# Recognizing a strand edge and its neighboring helix

A protein surface that sets a strand edge beside a helix poses a mixed chemical problem. The strand offers backbone hydrogen bonds with strict geometry, while the surrounding side chains call for both hydrophobic cover and polar partners. A phage-related protein from Methanobrevibacter presented such a site to a 70-residue minibinder.

Target sequence: MEADDKIFGCDYSSTGQVSETGDILLVCGIDNAIQSIINQILTEKGFYPSIDTEYGSEIYESLGEDIEELNLDALKVYLTNALLENERVAGINRLDVLVTVTKTINVILEVLFVNGTEETMSFEII

Starting binder: SREVWSLPGRLQGRPVRLVAEVNPDGVTVSIRIVDPNGRVLLRITGSRARAPAIRDAMLARIEPDEAANQ

Computed backbone of the complex, before any changes:
């Protein structure tokens, strides 16, 4: 267990990982914030462009319908607000959201945590 | 030492693998969900210290492979 777990505390998993008995697993420290970020990014319907044909047409249609400004500003605001509500996050140093011509969504995020640690993550969602 | 780890599963009903590697810089890791053809469906890159956290968060998004169900 990392010392950061004591500083950041723990919370229940927001992505629903459960044990065989149905108990929701605890996610501690920076991992809780990281899981919240991943969940938020991946839960927005427009982020699954490679869902198979039986499920994926919704995502493709959403991207195609909003090509001009496909909710990128709204998504950026939404993610910013969600991250700042996390008690473990002191600030967001960088949040870039890009959509390529091949409909890949790239997210680059740099977060300042309350213990002074900065973490950079990037997401490539195809 | 670099860890290459692969776990089969399903993402929204589709077969996938979760693959983790330490990047050449030695300080970041890339954790990927890939389809059977090797196409990357999702890649999350972050610091090496967070690799178990990123892996576990991505693992929570896939289902166990039905082949393990006996």
């Amino acid at each position: 267990m990392e010392a950061d777990d004591k500083i950041f505390g723990c919370d229940y998993s927001s992505t629903g990982q459960v044990s065989e008995t149905g108990d929701i697993l605890l996610v501690c420290g920076i991992d809780n914030a990281i899981q919240s970020i991943i969940n938020q990014i991946l839960t927005e319907k427009g982020f699954y462009p490679s869902i198979d044909t039986e499920y994926g047409s919704e995502i493709y249609e959403s991207l195609g319908e909003d090509i001009e400004e496909l909710n990128l500003d709204a998504l950026k605001v939404y993610l910013t607000n969600a991250l700042l509500e996390n008690e473990r996050v002191a600030g967001i140093n960088r949040l870039d959201v890009l959509v390529t011509v091949t409909k890949t969504i790239n997210v680059i995020l740099e977060v300042l945590f309350v213990n002074g640690t900065e973490e950079t993550m990037s997401f490539e969602i195809i | 030492s670099r860890e290459v780890w692969s776990l089969p599963g399903r993402l929204q009903g589709r077969p996938v693998r979760l693959v983790a590697e330490v990047n050449p810089d030695g300080v970041t890791v890339s954790i990927r969900i890939v389809d059977p053809n090797g196409r990357v469906l999702l890649r999350i890159t972050g610091s090496r210290a967070r690799a178990p956290a990123i892996r576990d968060a991505m693992l929570a998004r896939i289902e166990p492979d039905e082949a393990a169900n006996q």

In the starting design, binder L41, R43 and T45 on strand 4 paired through the backbone with target I126, E124 and S122, while binder helix 1 lay against target I34, I38 and L42. Every structure and outcome here reflects a computed view of the interface, not a laboratory measurement. Each variant was built from the best design so far, called the working design, and compared with it.

## 1. Two aliphatic strand residues

With L42I and I44V, the binder was predicted to come out about level with the working design, which was kept. On strand 4, position 42 still touched target L42 but exchanged target I125 for I51. The shorter V44 retained target F123 and lost I38, while binder R61 gained a hydrogen bond to target T43. These conservative edits apparently rearranged the packing at little net cost.

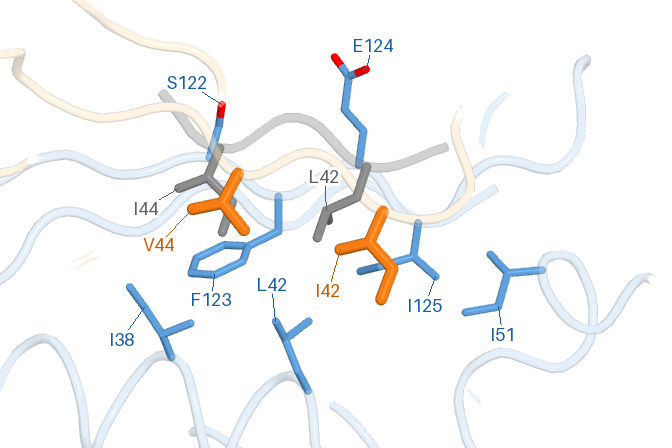
Binder edits L42I and I44V near target I38, L42, I51, F123 and I125, with old side chains gray, new ones orange and target residues blue. Here and below, any dashes link polar atoms that lie close in one sampled model; the description keeps to bonds found in a majority of the models.

## 2. The helix face and a salt bridge

For the R43Q, A53K, I54Q and A57I variant, predicted binding strength shrank sharply, and no reliable pose emerged. Binder R43 had formed a salt bridge with target E124, and I54 had grazed target I34. Binder A53 had rested on target D31 and I34, and A57 on target Q35 and I38. Crowding at either alanine, or the lost charge pair, could have been responsible.

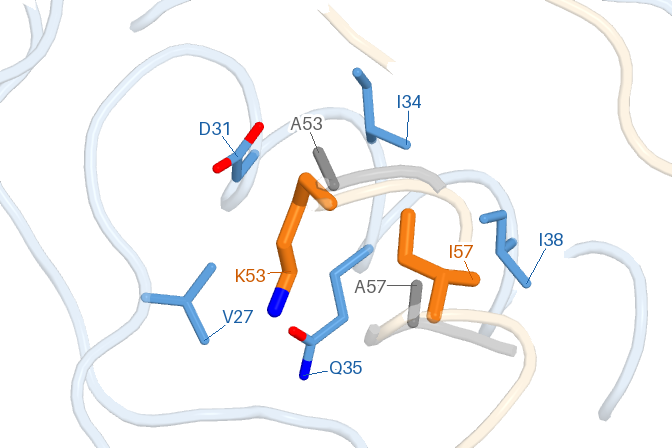
A53K and A57I, overlaid on the earlier pose beside target D31, I34, Q35 and I38.

## 3. Two arginines and two small residues

The predicted affinity of the R14N, G46Y, A57K and R61I variant came out far behind the working design, with no dependable placement. Binder R14 had lacked a steady partner, G46 had skimmed target T120 and M121, and R61 had leaned on target L42. Tyrosine may have crowded the paired strands, or lysine may have brought charge against hydrophobic target I38.

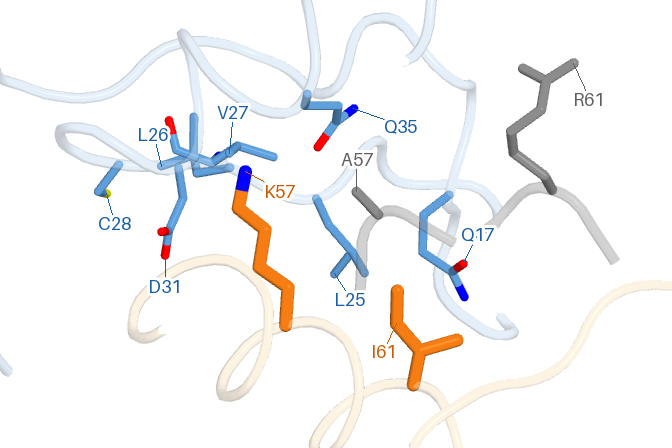
R61I and A57K, overlaid on the earlier pose near target Q17, V27, D31 and Q35.

## 4. Hydrophobic replacements for arginine

Given R14W and R61L, modelled binding stayed about level. On strand 2, W14 reached target I51 and T53, where arginine had made no lasting contact. Binder L61 kept target L42 and added Y48, and binder L11 and L42 met target P49. The contacts did not explain why this extra packing brought no gain, and neither edit was kept.

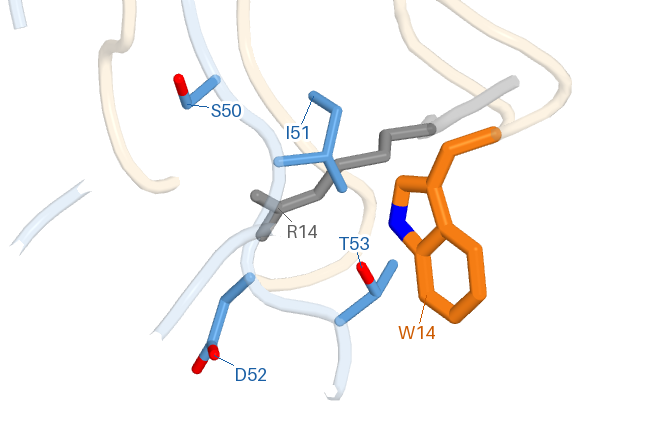
R14W beside target S50, I51, D52 and T53.

## 5. Aromatics in a loop and a strand

With Q12W and I44Y, the binder was predicted to fall far behind the working design, and its pose was uncertain. Binder loop residue Q12 had held no steady contact, whereas I44 had fitted against target I38 and F123. A larger, hydroxyl-bearing ring may not have suited that hydrophobic space, although the tryptophan could also have contributed.

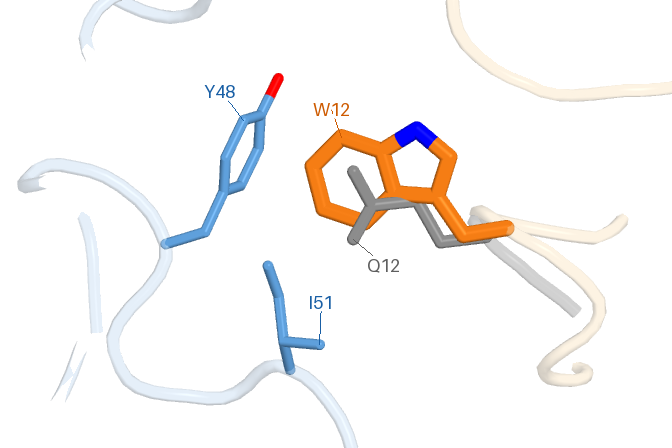
Q12W, superposed on the earlier pose near target Y48 and I51.

## 6. Redistributing positive charge

For the R14S, L42K, R43W and R61N variant, computed binding strength shrank greatly, leaving no trustworthy pose. Binder R14 had been unengaged, but binder L42 had covered target L42 and I125, a hydrophobic patch where lysine would probably be costly to bury. The edits also removed the arginines that had paired with target E124 and rested on target L42.

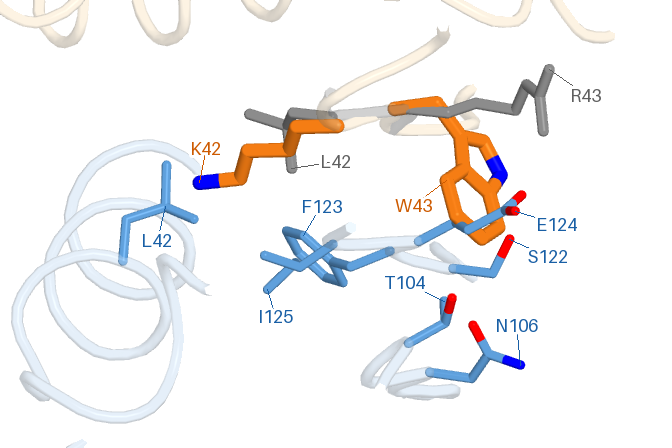
R43W and L42K, superposed on the earlier pose near target L42, F123, E124 and I125.

## 7. A shorter amide and a longer aliphatic

The predicted affinity of the Q12N and A57L variant came out far behind, and the binder could not be placed reliably. Because binder Q12 had lacked a steady partner, A57L was the likelier cause. Isoleucine, lysine and leucine at 57 had now all accompanied large losses, suggesting little room against target Q35 and I38.

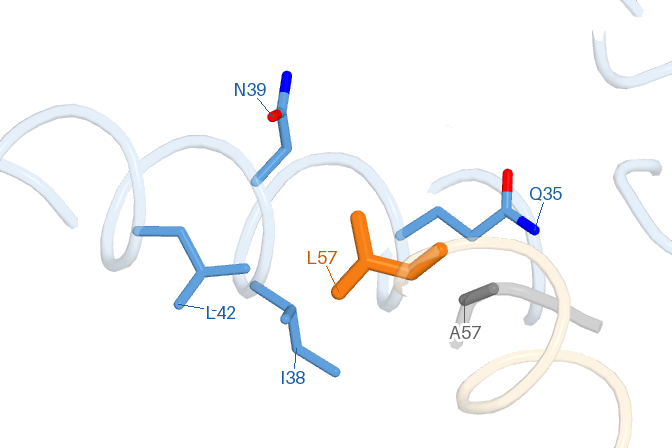
A57L beside target Q35, I38, N39 and L42.

## 8. Two alanines near the helix start

Given A49R and A53V, predicted binding rose, and this variant became the working design. Binder V53 kept alanine's contacts with target D31 and I34 and extended to Q35, while loop position 49 made no steady contact before or after. Binder D56 settled against target T15, and S47 lost its hydrogen bond to target E119. Fuller packing by valine was a plausible explanation, though the edits were not separated.

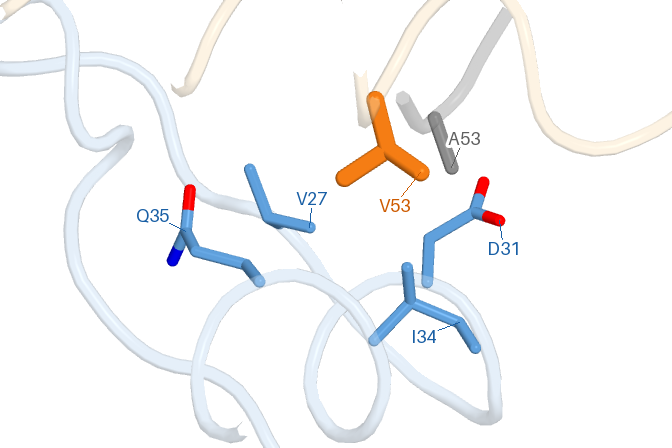
A53V beside target V27, D31, I34 and Q35.

## 9. A loop and the helix end

With R39L, V40L, L59V and R61Y, the binder was expected to trail far behind the new working design, and no credible pose was found. Binder R39 had lain against target I126, which V40 only brushed, and L59 against target T15. Binder R61 had both touched target L42 and hydrogen-bonded to its backbone, a double role that a rigid ring might not have reproduced.

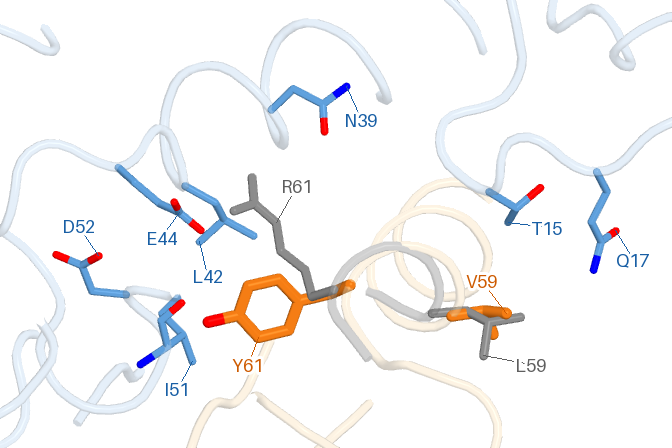
R61Y and L59V, placed on the earlier pose near target T15, Q17, N39 and L42.

## 10. Smaller side chains at 50 and 53

For the R50V and V53A variant, predicted binding strength shrank steeply. Binder R50 had stretched from its loop across target I30, I34 and E119, forming salt bridges with D31 and E119. Valine lost both bridges and target I30, while binder A53 retained only target I34. Thinner coverage here probably outweighed new contacts from binder V40 to target I126 and from I44 to target L42.

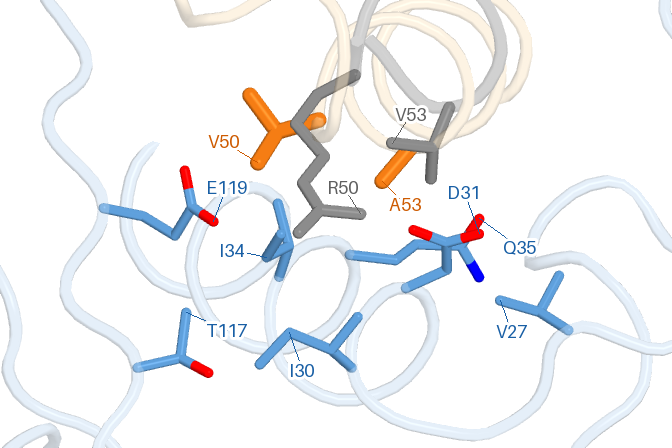
R50V and V53A beside target I30, D31, I34, Q35 and E119.

## 11. Three strands and a loop

The predicted affinity of the L11R, A20E, I44V and R50Y variant came out ahead, and all four edits entered the working design. Binder Y50 preserved the packing against target I30, I34 and E119, replacing the salt bridges with a hydrogen bond to E119. Binder R11 bonded to the backbone of target I51, a residue leucine had hardly reached. V44 still met target F123, and E20 had no steady partner. Binder D56 also gained hydrogen bonds to target S14 and T15. Tyrosine's ring and hydroxyl plausibly suited its partly hydrophobic, partly acidic patch, but no single edit could be credited.

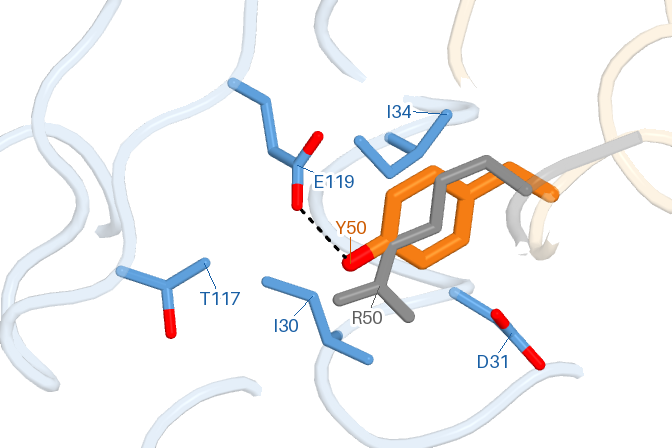
R50Y beside target I30, D31, I34, T117 and E119.

## 12. Strand residues and a helix aspartate

Given R14I, L41E, T45Y and D56L, modelled binding dropped heavily, and the pose was unresolved. Leucine could not supply the side-chain hydrogen bonds that binder D56 had made to target S14, T15 and Q17. Binder R14 had been free of steady contacts, but L41 and T45 had paired with the target strand, so disturbed pairing was another possible cause.

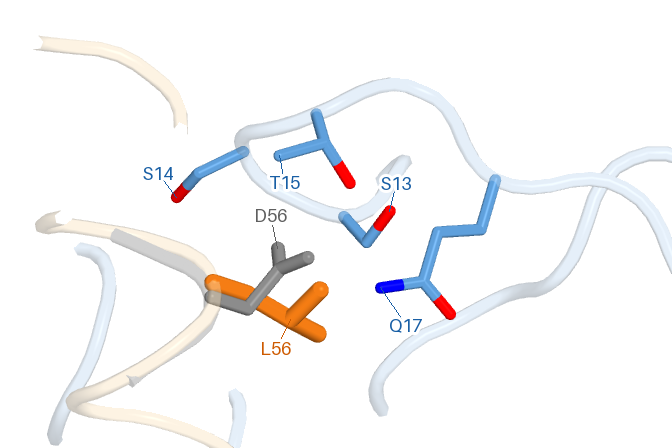
D56L, placed on the earlier pose near target S13, S14, T15 and Q17.

## 13. Two loop positions

With Q12R and E66P, the binder was predicted to come out roughly level, and the working design stood. Binder R12 lost glutamine's faint contact with the target loop from I51 to E54, and position 66 remained unengaged. Binder D56 lost its bond to target Q17 but packed against S14. Both edited positions appeared peripheral.

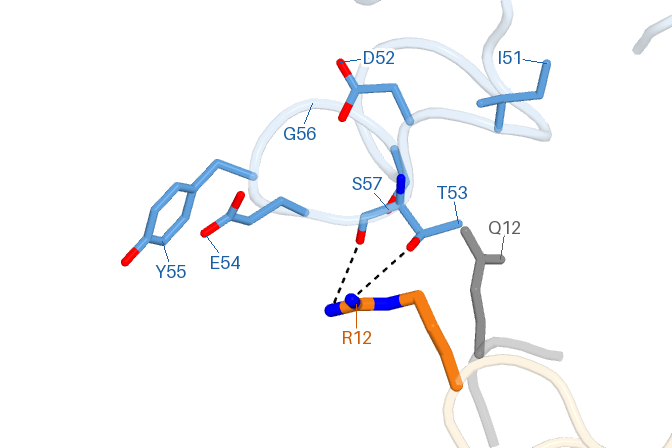
Q12R near target I51, D52, T53 and E54.

## 14. Charged side chains and a phenylalanine

For the Q12R, L42F, Y50R and D56E variant, predicted binding strength shrank. Binder R12 gained a salt bridge with target E44, and R50 regained those with target D31 and E119. However, F42 kept target I125 while losing target L42. The longer E56 bonded to target S13 and T15 but gave up aspartate's bonds to the backbone and Q17. The added charge pairs apparently did not repay the poorer fit.

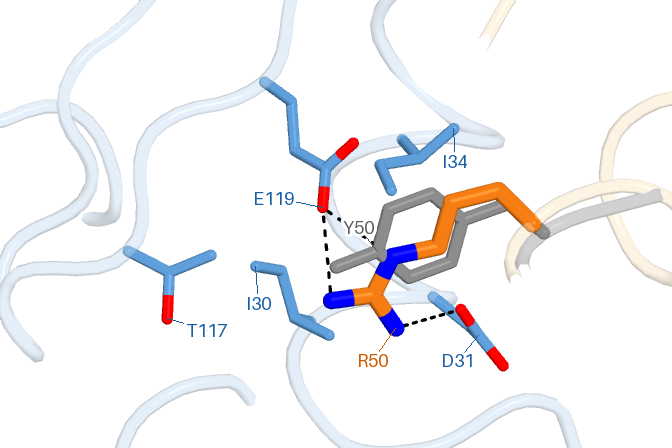
Y50R beside target I30, D31, I34 and E119.

## 15. Polarity along the helix

The computed affinity of the Q12R, V53S, A60N and R61L variant came out far behind, without a convincing pose. Q12R and R61L had each appeared in neutral variants, which cast suspicion on the other edits. Serine may have weakened the packing of binder V53 against target D31, I34 and Q35, and asparagine may have fitted poorly where A60 had met target S14 and T15.

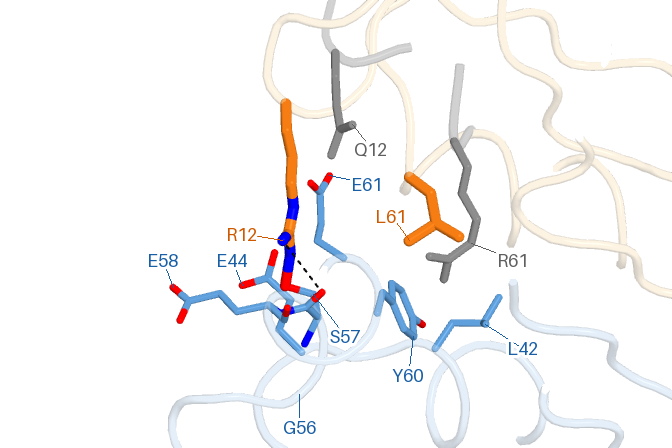
Q12R and R61L near target L42, E44, G56 and E58.

## 16. Moving an acid along the helix

Given Q12L, V53A, D56A and A60E, predicted binding stayed about level, and the edits were not adopted. Binder A56 lost the hydrogen bonds around target T15, but E60 left that loop to bond with target Q35 and N39. Binder A53 gave up target Q35, while L12 settled on target T53. Binder V44 reached target I38, and S47 replaced Y50 as hydrogen-bond partner to target E119. The gains seemed to offset the losses.

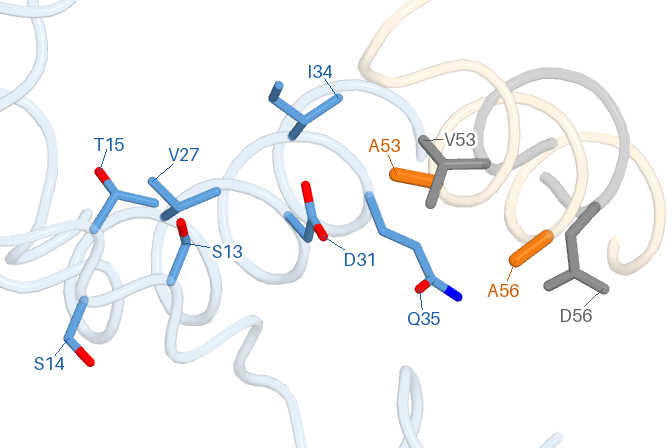
V53A and D56A near target S14, T15, D31, I34 and Q35.

## What the predictions favored

The best design was variant 11, which carried L11R, A20E, I44V, A49R, R50Y and A53V. It had a confidently modelled interface and was predicted to bind better than the starting design.

Final binder: SREVWSLPGRRQGRPVRLVEEVNPDGVTVSIRIVDPNGRVLLRVTGSRRYAPVIRDAMLARIEPDEAANQ

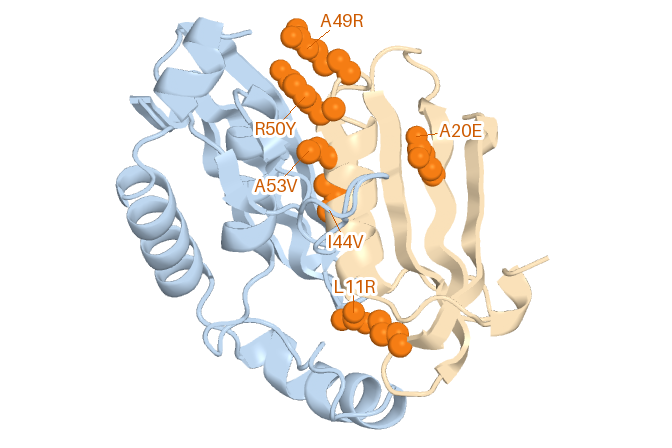
The final complex, with the target pale blue, the binder pale orange and side chains that differ from the start shown as orange spheres.

The predictions favored backbone pairing of binder positions 41, 43 and 45 with the target strand, with arginine at 43 facing target E124. Alongside, they favored aliphatic residues over the hydrophobic patch: leucine or isoleucine at binder 42, and isoleucine or valine at 44. Binder 50 did best with a large, polar-tipped side chain, tyrosine or arginine, spanning target I30, I34 and E119. On the binder helix, the preferred pattern was valine or alanine at 53, alanine at 57, and arginine or leucine at 61 against target L42. An acid could supply hydrogen bonds from either 56 or 60.

The predictions argued against bulk at binder 57, an aromatic at 44, charge at 42, a short side chain at 50 and polar residues at 53, although each warning came from combined edits. Extra peripheral packing or salt bridges did not reliably improve predicted binding, and a close fit along the target's strand and helix appeared to matter more.